Client: The site on my target includes the methionine at the very tip of its chain. The protein is a PF0610-like rubredoxin-like zinc beta-ribbon domain-containing protein from Candidatus Woesearchaeota, and my binder is a nanobody, numbered sequentially along its chain.

Target: MTRRKEIIEILKKHKISVQELTNIYKTEISEIMEDVDHIKTSFKQKFKTKPPQCNFCGFVYKERSKIKKPSRCPKCKHEDIIPLLFWIEE

Starting nanobody: QVQLQESGGGLVQPGGSLRLSCAASGSFRDILTQGWYRQTPGNQRELVATISSSGKIDYADSLKGRFTISRENAENTVYLQMNSLKPEDTAIYYCKYLILLRDDDIQIYWGQGTQVTVSS

Predicted starting complex, target first:
């Protein structure tokens, strides 16, 4: 099973970030982002996202399409940010 | 704390058969995928076969029909049945597990490698 097909199996069972995927596969973020973009195109409406959110104050980032994890909350300045999560709903 | 144990390799004549086994032990929540890869010196590991938790199977095109992947869920074991073996099948065979750990971490585990030698 290719890396992209394995990522699909993960996404069917687990909400995950690009950062977590790069840690699992020990590869460059650009390769993971390419896989995720292909998966998004293939699964269309079944591909779901949750925007980044500050874990301290609950601020939700407006731009849902951003993949990179924000470093600091613009409201409370804390650095504990839940990154963009994505998954597949069947 | 996951350990993979491979077995079943060895020396075989062309046209022969071998069955590889790979058992997972230790503490984990779920097995997401299992697979077999092989590697010859100076080359990258290449896919042989994989099976997902839902039972979806994928083979390298050139090996379909000769090799069969299967699993035993009760014993967390994946198998590779290799038939009609040819000298070009000589390689180190590795099992791979994609595992969901109890702390929700996801990790790839590789077996130690099993030599398969097909000699004329």
């Amino acid at each position: 099973m290719t890396r992209r097909k394995e990522i699909i199996e993960i996404l069917k069972k687990h909400k995950i970030s690009v950062q977590e995927l790069t840690n699992i596969y020990k590869t460059e973020i650009s390769e993971i982002m390419e896989d995720v973009d292909h998966i998004k195109t293939s699964f269309k409406q079944k591909f779901k996202t949750k925007p980044p959110q500050c874990n301290f104050c609950g601020f939700v980032y407006k731009e849902r399409s951003k993949i990179k994890k924000p470093s600091r909350c613009p409201k409370c300045k804390h650095e504990d940010i839940i990154p963009l999560l994505f998954w597949i709903e069947e | 704390q996951v350990q993979l144990q491979e077995s079943g390799g060895g020396l075989v004549q062309p046209g022969g058969s071998l069955r590889l086994s790979c058992a997972a032990s230790g503490s984990f929540r779920d097995i997401l995928t299992q697979g077999w890869y092989r590697q010859t010196p100076g080359n990258q590991r290449e896919l042989v076969a994989t099976i997902s938790s839902s039972g979806k199977i994928d083979y390298a095109d050139s090996l379909k029909g000769r090799f069969t992947i299967s699993r035993e869920n009760a014993e967390n074991t994946v198998y590779l049945q290799m038939n009609s073996l040819k000298p070009e099948d000589t390689a180190i065979y590795y099992c791979k597990y994609l595992i969901l750990l109890r702390d929700d971490d996801i990790q790839i585990y590789w077996g130690q490698g099993t030599q398969v030698t097909v000699s004329s």

Consultant: Every structure and binding effect I describe is computed, not measured in a laboratory. Each candidate mutates the template, meaning the best nanobody so far.

Client: Is T50V/K96Q predicted to bind the target more strongly?

Consultant: No, it appears to bind far more weakly. In the template, T50 in CDR2 hydrogen-bonds to the backbone of target M1, and K96 in CDR3 forms a salt bridge with target E6. Valine lacks the hydroxyl and glutamine the charge. No reliable pose emerges, and either loss could be responsible.

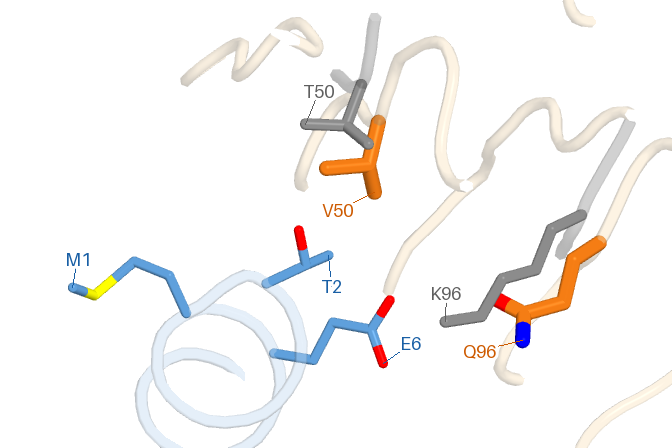
T50V/K96Q beside target M1, T2 and E6, with old side chains gray, new ones orange and target residues blue. Each close-up shows one of several predicted models, with close polar atoms joined by dashes; some don't hold up in repeat predictions, and the text doesn't count them.

Client: Is S52K likely to gain or lose affinity?

Consultant: Likely to lose a great deal. S52 in CDR2 rests against target E9, so lysine might seem a natural partner, yet the candidate has no dependable pose. Perhaps the long side chain does not fit.

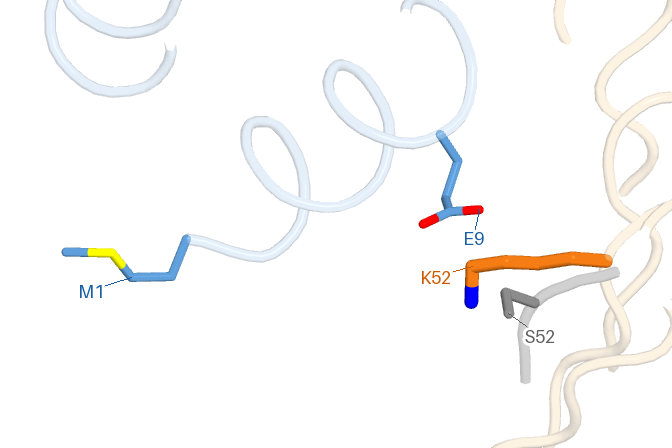
S52K with target M1 and E9.

Client: What happens to binding with L32R/S52G?

Consultant: Predicted binding gets much weaker. L32 in CDR1 only grazes target I10 and K13, and arginine would bring positive charge near that lysine. Glycine removes the side chain that meets target E9. The placement is uncertain, so both explanations are guesses.

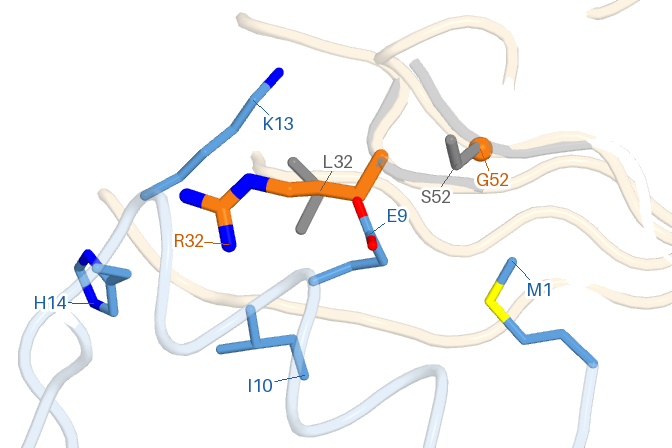
L32R/S52G laid onto the template's pose, near target E9, I10 and K13.

Client: True or false: with T33V/K56D, the nanobody no longer binds as well as the template.

Consultant: False; it is predicted to bind better and becomes the template. In CDR1, V33 gives up threonine's hydrogen bond to target E6, keeps touching E9 and adds a nonpolar contact with M1. In CDR2, position 56 trades one like-charge neighbor, target K12, for another, E9. Binder L32 also settles against target I10 and K13, and binder D58 against M1. Better packing may explain the gain, though neither mutation is isolated.

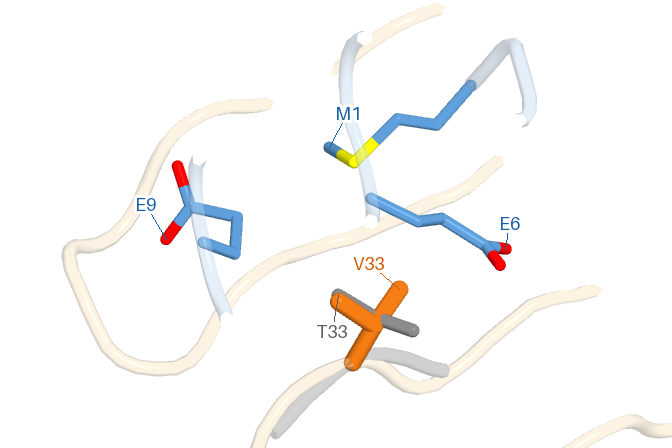
T33V among target M1, E6 and E9.

Client: If T50R were the only difference from this template, would binding remain the same?

Consultant: No, it is expected to fall sharply. Arginine hydrogen-bonds to target T2 but abandons threonine's contacts with M1 and puts its charge beside K5. Binder V33 and D58 lose M1 too. Bulk and repulsion probably both count against it.

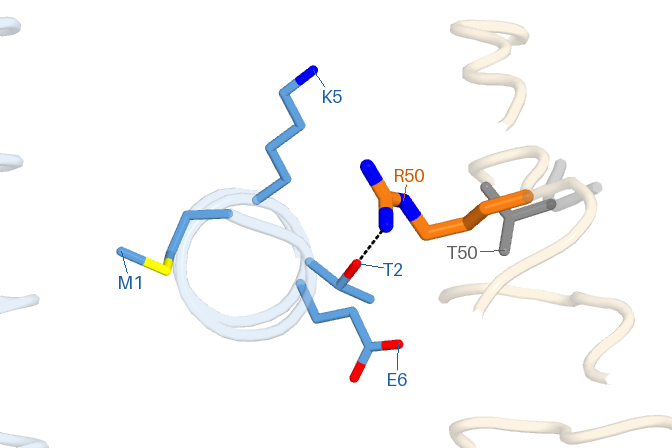
T50R with target M1, T2, K5 and E6.

Client: Does I106L/I108F hold on to the target more tightly?

Consultant: Seemingly not; its modelled grip loosens greatly. These CDR3 isoleucines cover a largely nonpolar patch, I106 on target I10, H14 and I24, and I108 on I24 and Y25. Leucine loses H14, which binder L100 picks up, while phenylalanine extends to target E6. The salt bridge from binder K96 to E6 disappears, possibly because the ring crowds it.

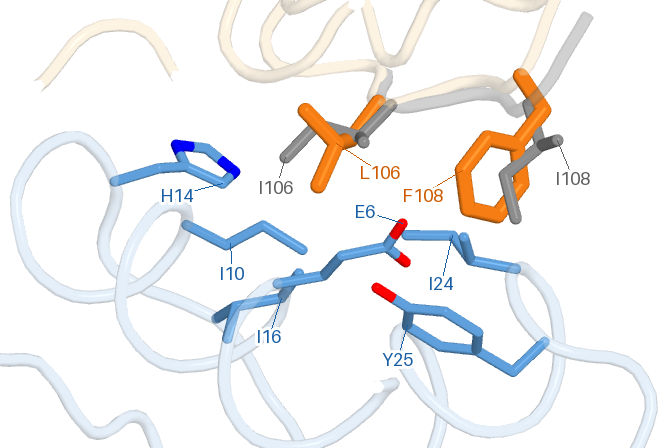
I106L/I108F with target E6, I10, H14, I24 and Y25.

Client: Is T50S/I106V predicted to bind more strongly?

Consultant: Yes, it appears to, and both mutations enter the template. Serine retains the hydroxyl, the backbone hydrogen bond and the packing at target M1. Valine still meets target I10 and I24, leaving H14 to binder L100. Each side chain is one carbon smaller, which may ease the fit, but I cannot divide the credit.

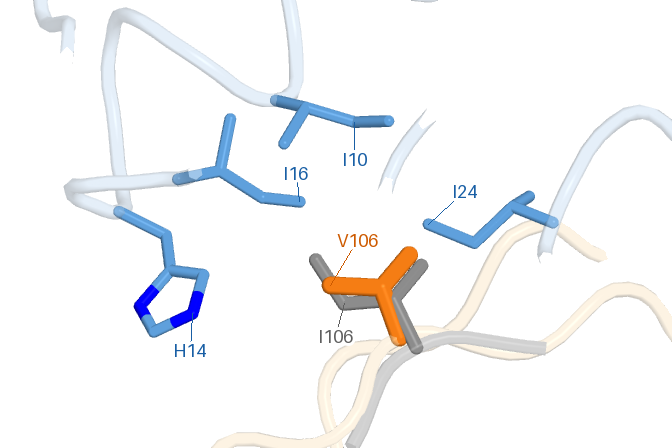
I106V beside target I10, H14, I16 and I24.

Client: Would you expect F28I to gain or lose affinity?

Consultant: It is likely to gain, so it is carried forward. Neither residue at this CDR1 position makes lasting contact with the target. Elsewhere, binder D56 now lies against target M1 and is no longer close to the like charge of E9. The effect may be indirect, through the shape of the loops.

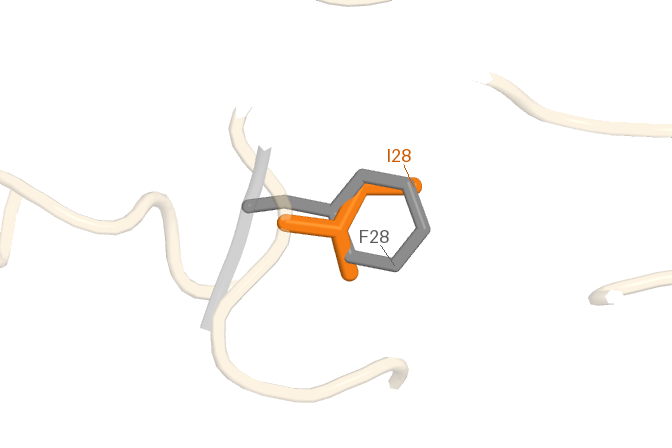
F28I, with no target residue close enough to draw.

Client: What happens if we go with S54D/L98R?

Consultant: Computed binding gets far weaker. S54 in CDR2 hydrogen-bonds to target E9, and L98 in CDR3 lies against target E6 and I10. Aspartate would face another acid, and arginine would put charge beside a nonpolar side chain. Either could hurt, but there is no trustworthy pose to check.

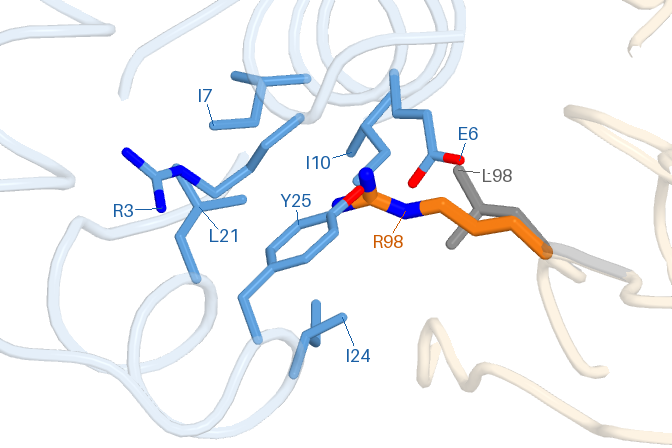
L98R laid onto the template's pose, near target E6, I10, I24 and Y25.

Client: True or false: S52H/S54D binds less well than the template.

Consultant: True, according to the prediction. Histidine keeps serine's contact with target E9 but exchanges M1 for K5. D54 replaces a hydrogen bond to E9 with a like-charge encounter. Binder V33 and D56 also come off M1, and binder S50 loses its hydrogen bond there. A new salt bridge from binder D30 to target K13 apparently cannot compensate.

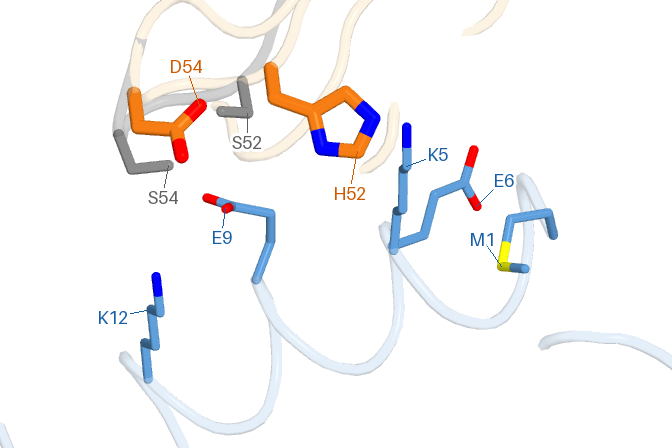
S52H/S54D with target M1, K5 and E9.

Client: If D56K/V106I were the only difference, would binding stay the same?

Consultant: No, it is predicted to decrease. Both mutations restore starting residues. Lysine gives up aspartate's contact with target M1 and sits near the positive K5. Isoleucine touches target I10, H14 and I24, as valine does in the current template, but binder L100 loses H14. Repulsion and crowding are both plausible.

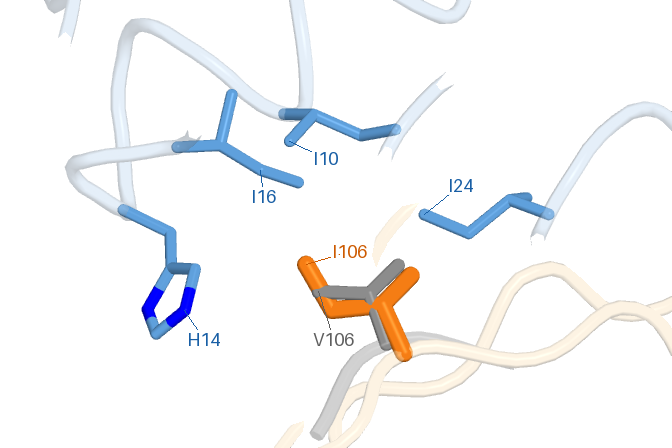
V106I beside target I10, H14, I16 and I24.

Client: Does D56N/K96H hold on more tightly?

Consultant: Seemingly not; its predicted grip is far looser, with no settled pose. Asparagine neutralizes the residue beside target M1. Histidine, shorter than lysine and mostly uncharged, is unlikely to sustain the salt bridge to target E6. That echoes the candidate containing K96Q, although neither changes position 96 alone.

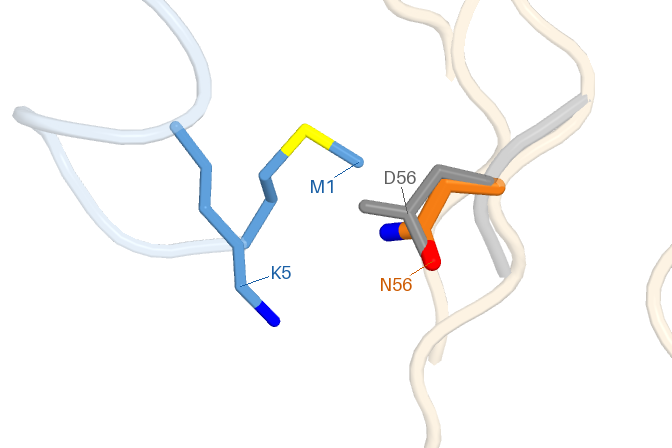
D56N laid onto the template's pose, near target M1 and K5.

Client: Is V33K/I108M predicted to bind more strongly?

Consultant: No, it appears much weaker. V33 sits against target M1 and E9, and I108 against target I24 and Y25. Both compact, branched side chains become long and flexible, and one gains a charge. They may fit poorly, though the candidate cannot be placed with confidence.

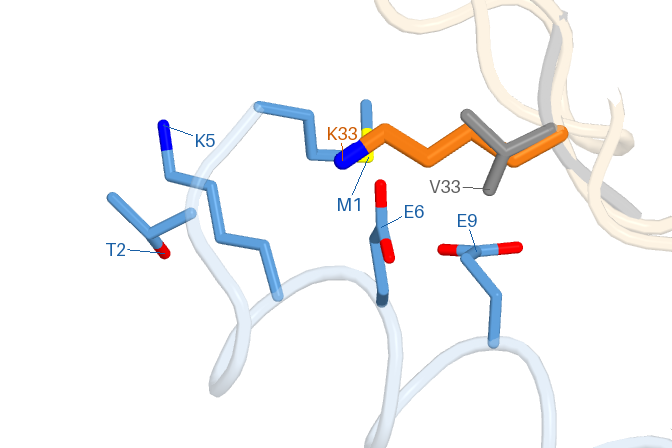
V33K laid onto the template's pose, near target M1, K5, E6 and E9.

Client: Is L100T/I108K likely to gain or lose affinity?

Consultant: Likely to lose it. In CDR3, threonine keeps leucine's contact with target H14 and adds a hydrogen bond, but binder D104 loses its own backbone hydrogen bond and packing there. K108 hardly reaches target I24 and Y25, a surface that probably suits a hydrocarbon better than a charge.

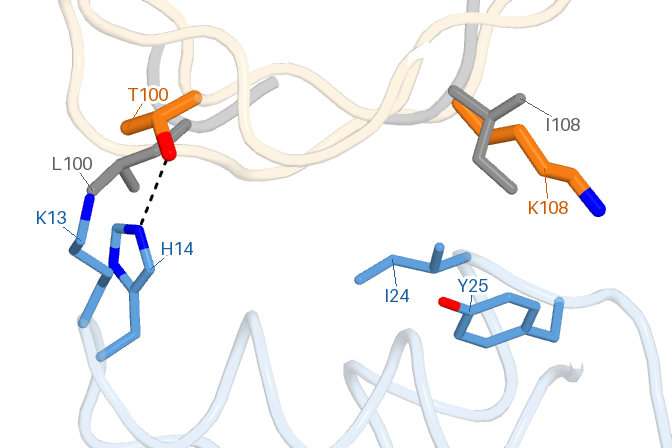
L100T/I108K with target K13, H14, I24 and Y25.

Client: What does S50T/L98F do to binding?

Consultant: It is predicted to weaken greatly, leaving no clear pose. S50 bonds to the backbone of target M1, and L98 meets target E6 and I10. Earlier templates accommodate T50, so I suspect the bulky ring at 98, but the pair does not prove it.

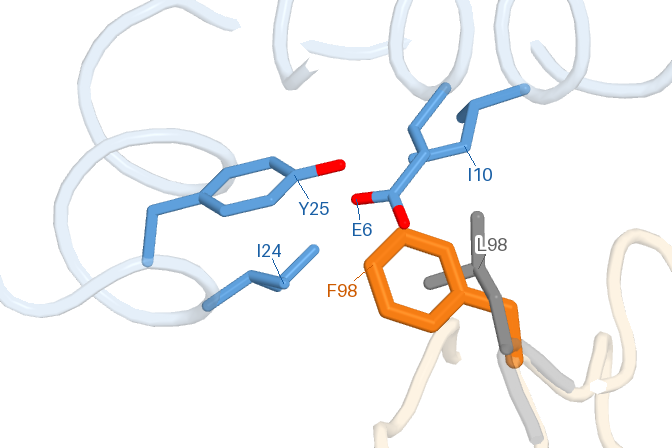
L98F among target E6, I10, I24 and Y25.

Client: True or false: with S50T/I108L, binding falls short of the template's.

Consultant: True, modelled binding is weaker. Both positions keep their partners, target M1 for 50 and target I24 and Y25 for 108, so their own contacts do not explain it. Elsewhere, binder S54 loses its hydrogen bond to target E9, and binder D58 swaps its salt bridge with target K5 for a bond to the M1 backbone. Small shape changes may shift the wider interface.

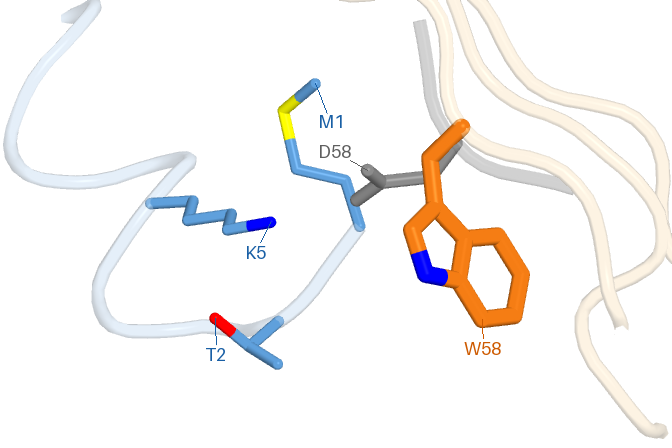
D58W laid onto the template's pose, near target M1, T2 and K5.

Client: If D58W/L100Y were the only difference, would binding remain the same?

Consultant: No, it is expected to drop steeply. Tryptophan removes the CDR2 charge that pairs with target K5, and tyrosine puts a larger ring where L100 meets target H14. Without a convincing pose, I cannot separate lost charge from added bulk.

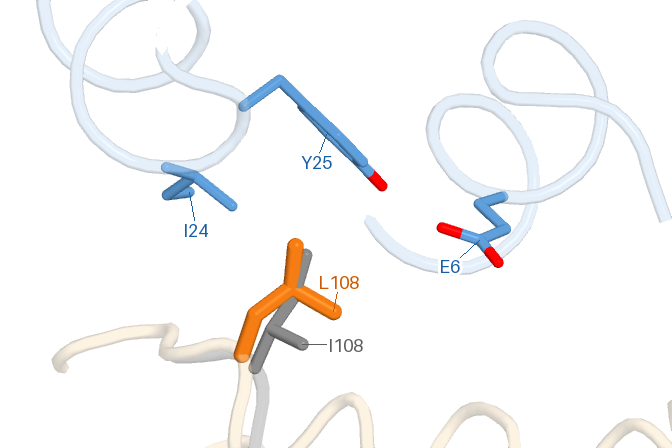
I108L, from the S50T/I108L candidate, beside target E6, I24 and Y25.

Client: Does S50R hold on to the target more tightly?

Consultant: Seemingly not; its computed grip loosens. Arginine loses serine's hydrogen bond and packing at target M1 and approaches the like charge of K5. Binder V33 and S52 also leave M1, and binder S54 loses its bond to target E9. As with T50R, a long, positive side chain seems ill suited here.

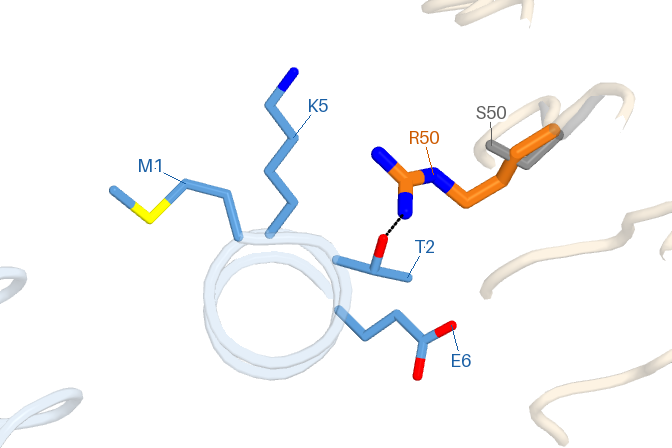
S50R with target M1, T2, K5 and E6.

Client: Which design comes out best overall?

Consultant: The one carrying F28I/T33V/T50S/K56D/I106V. It is predicted to bind far better than the starting nanobody, with a confidently modelled interface.

Its sequence: QVQLQESGGGLVQPGGSLRLSCAASGSIRDILVQGWYRQTPGNQRELVASISSSGDIDYADSLKGRFTISRENAENTVYLQMNSLKPEDTAIYYCKYLILLRDDDVQIYWGQGTQVTVSS

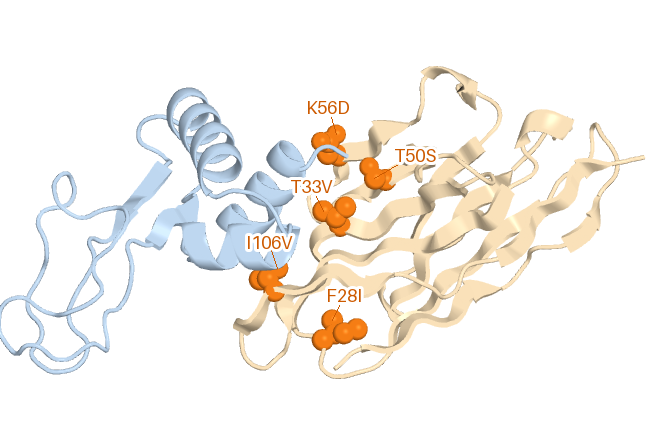
The final complex, with the target pale blue, the binder pale orange and side chains that differ from the start as orange spheres.

Client: So what does this target want from a binder?

Consultant: The predictions favor compact side chains around target M1: binder V33, S52 and D56, with a small hydroxyl at 50 to bond to its backbone. Along the neighboring helix, they favor complementary polar partners, with binder D58 facing target K5, binder K96 facing E6 and binder S54 facing E9.

The target surface formed by I10, H14, I24 and Y25 is best served by aliphatic residues, namely binder L32, L98, L100, V106 and I108, with binder D104 adding a backbone hydrogen bond to H14. Away from the contacts, isoleucine is favored over phenylalanine at binder position 28.

The clearest things to avoid are arginine at 50 and lysine at 52. Predicted binding also falls with an acid at 54, replacement of D58 or K96, or aromatic or positive residues at 98 and 108, though those warnings all come from paired mutations.